# Mutating a nanobody against a Chloroflexota ester cyclase

The target was an ester cyclase from Chloroflexota, possibly one domain of a larger protein.

Target sequence: MDATGSIAELLDRLNQAWNSHDLAQVLPFYADDYEGTDVGVAAPLKGRAALASMLAGYWQAFPDLAFAELERIVEGNRVAIVWVAHGTHRGPIMNIPPSGRKLEVTGVSILLIEDGLVRRGRYIWDVAGVLRKIGLLPDLA

Starting nanobody, numbered sequentially along the chain: QVQLVETGGGLVQPGGSLRLSCTASGFTFSIGFATWYRQAPGKQRELVAVILSLSDRTNYTDSVRGRFTISRDNTKNMVYLQMNSLKPEDTAVYYCNVNGRGSWGQGTQVTVSS

The two are predicted to dock like this:
């Protein structure tokens, strides 16, 4: 089995886990010494506990949060995934109170896979697009 | 939990067409997107198509782009996959999914024989 096929299966299962809204399903995919960043979180994420807090915050803000993969690029043990997130804004996000609005947001996950686990991650998504959809920025002309 | 039933598969000749249907029931949240996957014998399940509910934006794996069309009817909780210009390499069991959740169902078999 080539490394790309093994990583492809891991990525499929990881996406299902993220969409399950169950930390017990998600955290085993990540290394104990995981380190990452997310554009919606001010500080770097260190360890599984920081990742868990981020997910809980996003699931509180968007209880129906779900990710659709649009594209993946795999080179060795590095991965880029382009996705669209669906959600309804029902809780606070970045200190913004809930608006009740539905949104679709495009983003990219850049992951380093080591020993069958995500060791590093960078999550980059359209913060301005979210702000427009919830009414805090004007629509583009 | 969400239950998904796929129908519409069958045996067709190369160049033929089929329309697959997926009925979604038992869900307690709104459908944000729907996907079709397929699995050929001895291979991993692969993404075929996705449709986003808010924008109706669609995307396809390269091997089916221009030949397959995903669509939905939210009033009937139905998702469709129109498959045109079918090729032997499209032979697989096809599965639908909503919001990336739920168990895999039995799927519907599509066989394109030369």
């Amino acid at each position: 089995m080539d490394a790309t096929g093994s990583i492809a299966e891991l990525l499929d299962r990881l996406n299902q886990a993220w969409n399950s809204h169950d930390l017990a399903q998600v955290l085993p995919f990540y290394a104990d010494d995981y380190e990452g960043t997310d554009v919606g979180v001010a500080a770097p994420l260190k360890g599984r506990a920081a990742l868990a807090s981020m997910l809980a915050g996003y699931w509180q803000a968007f209880p129906d949060l779900a990710f659709a993969e649009l594209e993946r690029i795999v080179e060795g043990n590095r991965v880029a995934i382009v996705w669209v997130a669906h959600g309804t804004h029902r809780g606070p996000i970045m200190n913004i109170p809930p608006s009740g609005r539905k949104l679709e947001v495009t983003g990219v996950s850049i992951l380093l896979i080591e020993d069958g686990l995500v060791r590093r991650g960078r999550y980059i998504w359209d913060v301005a697009g979210v702000l427009r959809k919830i009414g805090l920025l004007p629509d583009l002309a | 939990q969400v239950q998904l039933v796929e129908t519409g598969g069958g045996l067709v000749q190369p160049g033929g067409s089929l329309r697959l249907s997926c009925t979604a029931s038992g869900f307690t949240f709104s459908i944000g997107f729907a996907t079709w996957y397929r699995q050929a014998p001895g291979k991993q399940r692969e993404l075929v198509a996705v449709i986003l509910s808010l924008s109706d934006r669609t995307n396809y794996t390269d091997s089916v782009r221009g030949r397959f069309t995903i669509s939905r009817d939210n009033t009937k909780n139905m998702v469709y996959l129109q498959m045109n210009s079918l090729k032997p390499e499209d032979t697989a069991v096809y599965y639908c999914n909503v919001n990336g959740r739920g168990s895999w169902g039995q799927g519907t078999q599509v066989t394109v024989s030369s």

All structures and binding outcomes here came from computation, not from experiment.

## Mutant 1: R101→S

Binder R101, in CDR3, lay against target N19 and hydrogen-bonded to its backbone and to H21. The serine variant was predicted to bind more weakly than its parent, the starting design. It had no reliable pose, perhaps because this parent depended on contacts that a short side chain could not reach. R101 stayed.

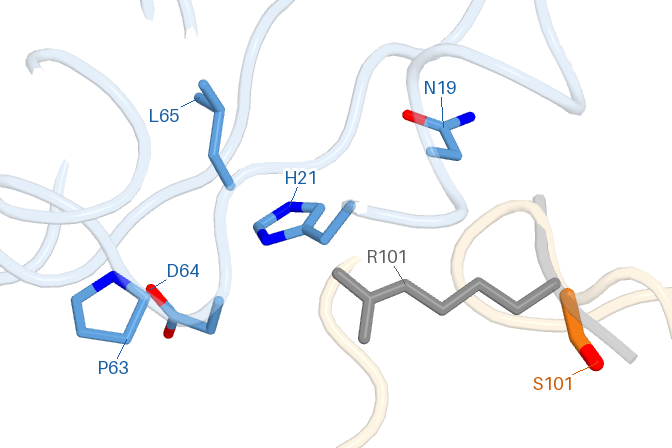
R101→S laid onto the parent's pose near target N19 and H21, with the old side chain gray, the new one orange and target residues blue. In every panel, a dashed line is a polar contact in that particular model; some don't hold up in repeat predictions, and the text doesn't count them.

## Mutant 2: S30→D

Binder S30, in CDR1, only grazed target D64, H86 and K102. Once aspartate was introduced, the modelled interaction strengthened. D30 formed a salt bridge with target K102, and this charge pairing was the likely source of the gain. Elsewhere, binder L47 met target L70, while binder Q44 lost its hydrogen bond to the target's G5 backbone. This mutant became the parent.

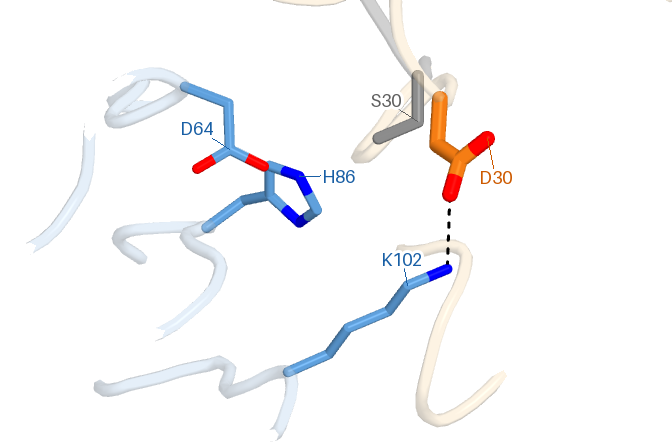
S30→D beside target D64, H86 and K102.

## Mutant 3: G32→L and F33→R

In CDR1, G32 brushed target H86 and E104, and F33 rested on target A66, F67 and A68. With leucine and arginine in their places, the predicted complex was far weaker. No dependable pose emerged. Leucine may have crowded the loop, or arginine may have brought charge onto a nonpolar patch; the two could not be separated. Both were discarded.

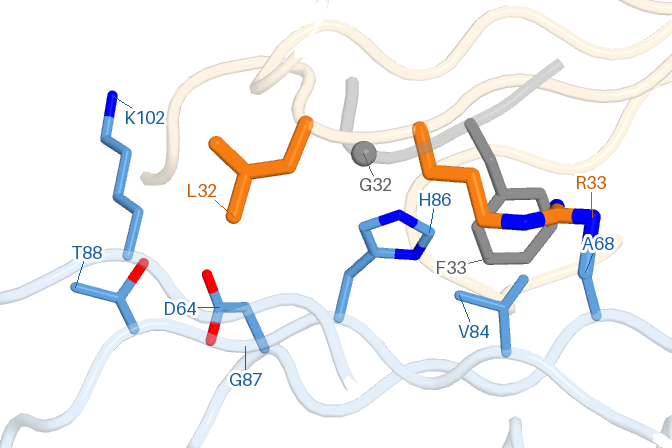
G32→L and F33→R near target A68, V84 and H86.

## Mutant 4: F33→R and L52→Y

F33→R was next paired with a mutation of CDR2 residue L52, which sat against target V84 and E104. The computed outcome for target engagement was a large loss, again without a trustworthy pose. The shared arginine was a natural suspect, but it was never tested alone, and tyrosine might also have been too bulky beside target V84. The parent was unchanged.

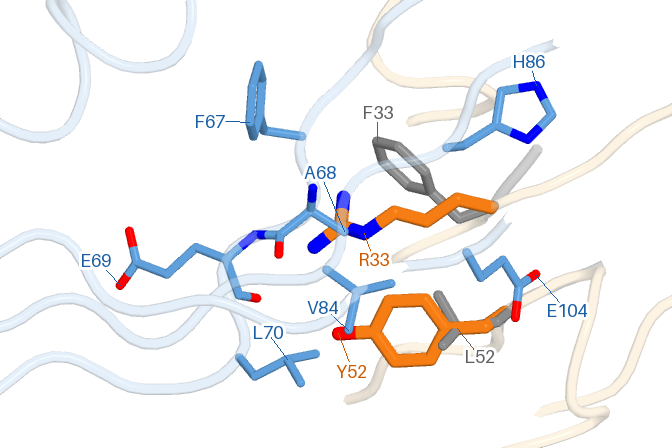
F33→R and L52→Y laid onto the parent's pose near target F67, A68, V84 and E104.

## Mutant 5: F29→Y

Binder F29, in CDR1, had no persistent contact with the target. The predicted effect of tyrosine on binding was favorable. Y29 settled against target P63 and D64, and binder G100 gained a backbone hydrogen bond to target N19. The added hydroxyl probably suited the ring to this partly polar loop, although no hydrogen bond from it was identified. Y29 was carried forward with D30.

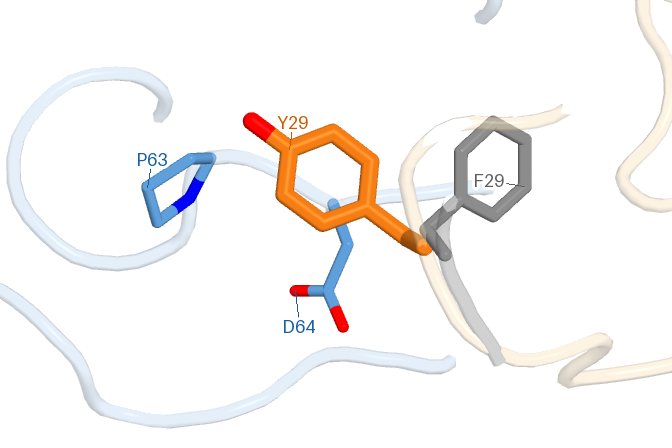
F29→Y beside target P63 and D64.

## Mutant 6: Y29→F and G100→A

This mutant reverted Y29, which touched target P63 and D64, and added a methyl group at G100, the CDR3 residue whose backbone bonded to target N19. It was expected to bind more weakly than the parent.

F29 again lacked a stable contact, and A100 leaned on target N19 without the hydrogen bond. Binder N99 reached target A66, while binder L54 left target K102. Given mutant 5, the reversion probably explained at least part of the loss. Neither mutation was kept.

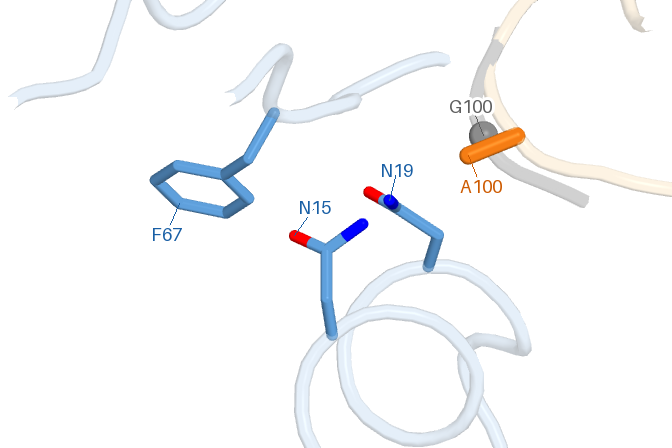
G100→A near target N15, N19 and F67.

## Mutant 7: R57→Y

Binder R57, in CDR2, hydrogen-bonded to target T106. Once it became tyrosine, the predicted interaction weakened. Y57 lay against target L70, but binder N59 stopped packing there, and the bond from binder G100 to target N19 disappeared. The ring seemed to displace an existing contact while giving up a polar one. R57 was retained.

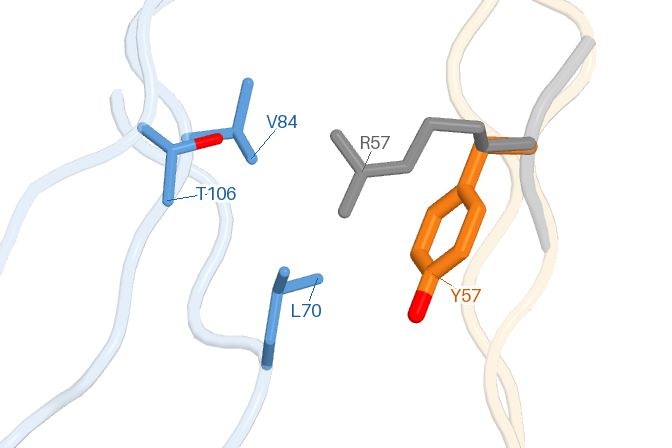
R57→Y among target L70, V84 and T106.

## Mutant 8: D30→G and S55→T

D30 held the salt bridge to target K102, and S55, in CDR2, bonded to target E104 through both backbone and side chain. When glycine and threonine were introduced, the modelled complex was weaker. G30 made no lasting contact, and T55 kept a hydrogen bond to target E104 but lost the backbone one. Either loss could have mattered, and the pair was dropped.

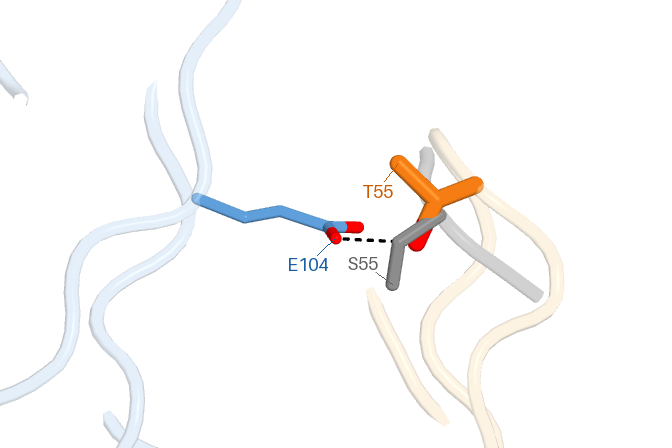
S55→T beside target E104.

## Mutant 9: L54→F

Binder L54, in CDR2, lay along target K102, L103 and E104, with a backbone hydrogen bond to E104. The predicted outcome of phenylalanine was a loss of engagement. F54 kept that bond and traded target L103 for H86, but binder D30 lost its salt bridge. The larger ring probably disturbed target K102, which both binder residues had contacted. L54 stayed.

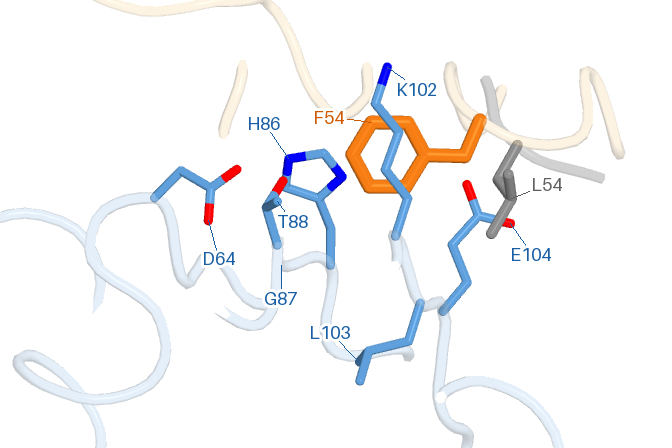
L54→F near target H86, K102, L103 and E104.

## Mutant 10: R101→T and G102→S

In the binder's CDR3, R101 still touched target N19 and bonded to its backbone, while G102 skimmed target Q16. The computed effect of the two mutations on binding was favorable.

T101 had no consistent target contact and S102 still only skimmed Q16, so the contacts did not explain the gain. A change in loop shape was possible, but neither mutation could be credited alone. Despite mutant 1, arginine was dispensable in this setting. Both mutations entered the parent.

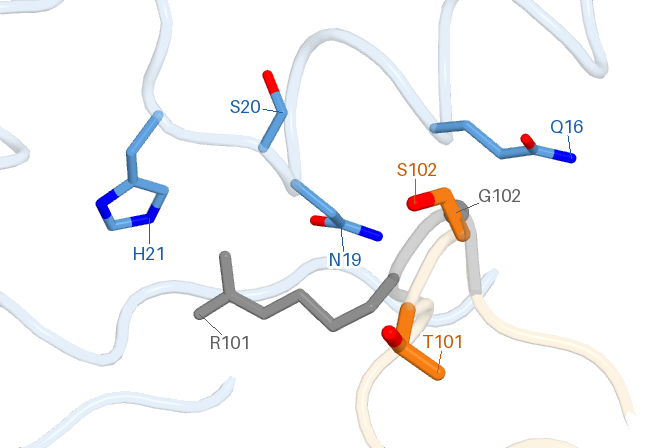
R101→T and G102→S near target Q16, N19, S20 and H21.

## Mutant 11: L52→M

Binder L52 contacted target V84 and E104. The methionine variant was predicted to bind on par with the parent. M52 kept both contacts and added target A68, suggesting that a flexible nonpolar side chain of similar size could do the same job. With no clear advantage to the change, L52 remained.

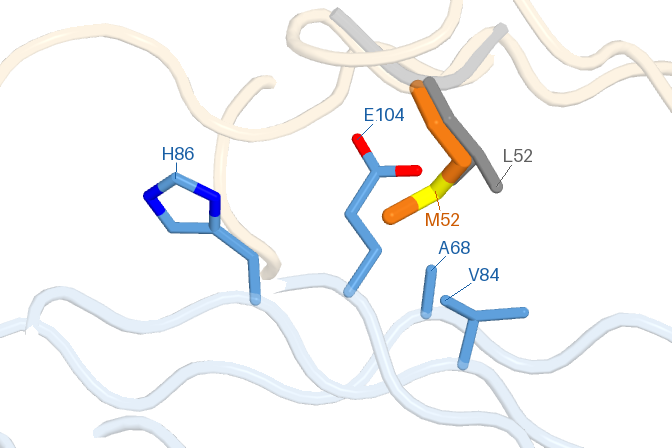
L52→M among target A68, V84, H86 and E104.

## Mutant 12: D30→T and L54→Y

Both mutated residues bordered target K102: D30 paired with its charge, and L54 ran alongside it and target L103 and E104. Once threonine and tyrosine were introduced, the modelled interaction weakened sharply, and the binder could not be placed with confidence. Removing the charge and crowding the same lysine may both have contributed, in line with mutants 8 and 9. Neither mutation was kept.

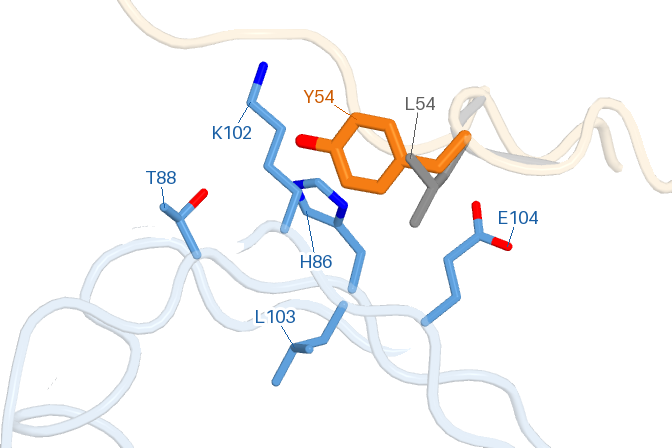
L54→Y near target H86, K102, L103 and E104.

## Mutant 13: S53→V and S102→I

Binder S53, in CDR2, made only glancing contact with target E104, as binder S102 did with target Q16. With valine and isoleucine in place, the predicted complex was weaker. Both contacts stayed marginal, with I102 also brushing target Q25, and offered no clear explanation. Nonpolar groups may simply have been ill suited to these polar surroundings. Both serines stayed.

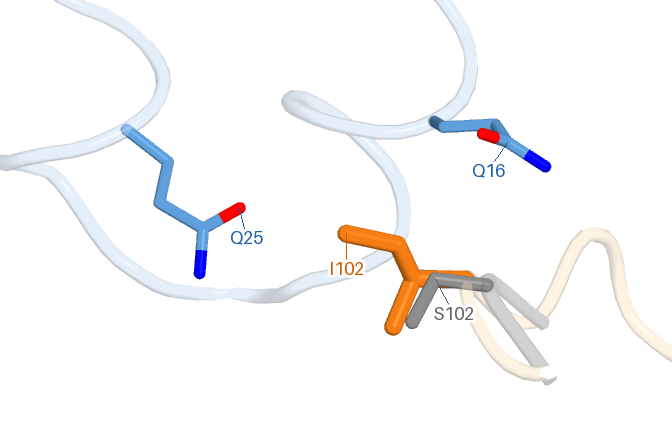
S102→I near target Q16 and Q25.

## Mutant 14: D30→Y

Here D30, the salt-bridge partner of target K102, was mutated alone. The computed outcome for engagement was a large loss. Y30 rested on target H86 and K102, binder F33 also reached H86, and binder V50 came away from target L70. Ring packing apparently could not replace the charge pair, and the added bulk may have shifted the binder. D30 was retained.

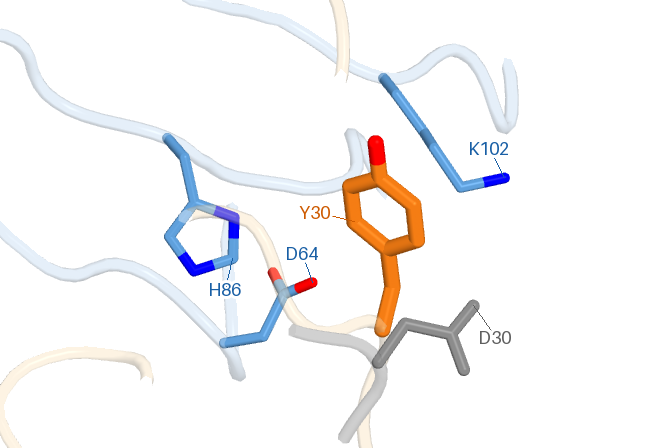
D30→Y beside target D64, H86 and K102.

## Mutant 15: S55→R and S102→Q

Binder S55 hydrogen-bonded to target E104, and binder S102 lay at the fringe of target Q16. The predicted effect of arginine and glutamine on binding was detrimental.

R55 lost the bonds to E104 and sat near the like charge of target K133, while Q102 gained a hydrogen bond to target Q25. Binder L47 and L52 also lost contact with target L70 and E104, respectively. Repulsion and the missing bonds plausibly outweighed the new one, though neither mutation was isolated. The parent stood.

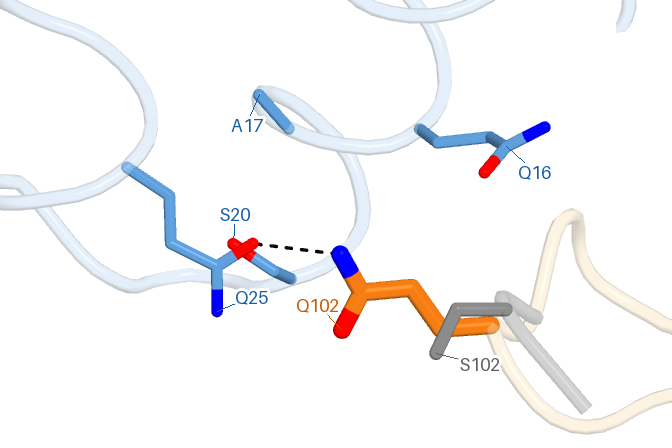
S102→Q near target Q16, S20 and Q25.

## Mutant 16: F33→A and R57→L

F33 covered target A66, F67 and A68, whereas R57 in this parent only grazed target L70, V84 and T106. The double mutant was expected to bind more weakly than the parent.

A33 touched target H86 instead of the old patch, and L57 found no stable partner. Binder N99 also met H86, and binder N59 stopped packing against target L70. Loss of the aromatic ring was a plausible cause, but L57 could have contributed. Both mutations were discarded.

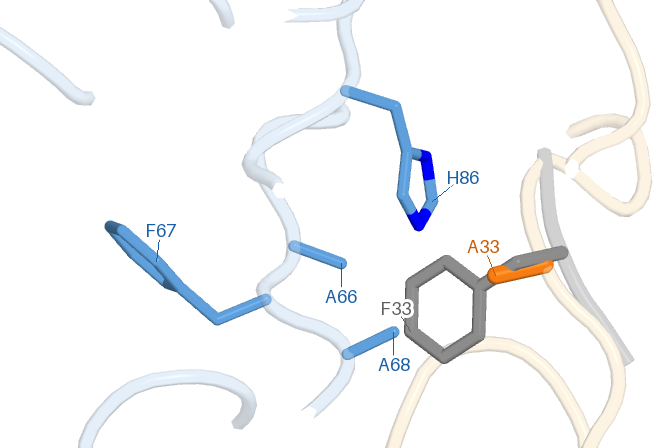
F33→A near target A66, F67, A68 and H86.

## Mutant 17: N59→L

Binder N59, in CDR2, packed against target L70 and hydrogen-bonded to its backbone. Once leucine was introduced, the predicted interaction weakened. L59 preserved the packing but could not make the bond, which suggested that the amide mattered even beside a hydrophobic target residue. N59 was kept.

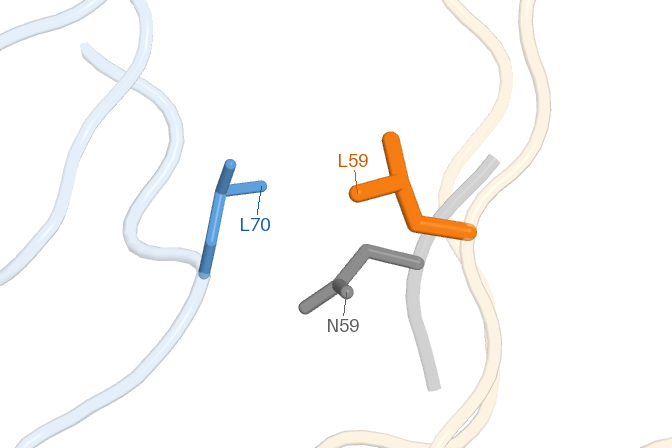
N59→L beside target L70.

## The final design

The best design was mutant 10, carrying F29→Y, S30→D, R101→T and G102→S. It was predicted to bind far better than the starting nanobody, with moderate confidence in the modelled interface.

Final sequence: QVQLVETGGGLVQPGGSLRLSCTASGFTYDIGFATWYRQAPGKQRELVAVILSLSDRTNYTDSVRGRFTISRDNTKNMVYLQMNSLKPEDTAVYYCNVNGTSSWGQGTQVTVSS

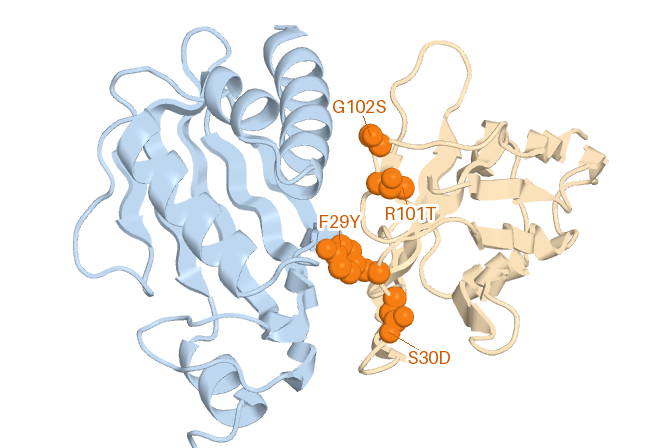
The final complex, with the target pale blue, the binder pale orange and side chains that differ from the start shown as orange spheres.

## What the predictions favored for this target

In CDR1, the predictions favored aspartate at binder position 30 opposite target K102, and tyrosine at 29 against target P63 and D64. Binder F33 covered target A66 to A68, although its importance was inferred only from double mutants.

In CDR2, they favored leucine or methionine at 52 over target V84, leucine at 54 along target K102 to E104, and a small serine at 55 bonding to E104. Around target L70, binder L47 and V50 supplied nonpolar packing, while N59 added a hydrogen bond to the target backbone. Framework Q44 also bonded to the target's G5 backbone in the final model. The CDR3 pair T101 and S102 was preferred for reasons the contacts did not reveal.

The changes to avoid, by these predictions, were removing the charge at binder position 30, placing aromatic rings at 54 or 57, and making 59 nonpolar. Paired mutations also cautioned against replacing F33 and against a positive charge at 55 near target K133. New contacts generally did not help when they cost an existing salt bridge or hydrogen bond.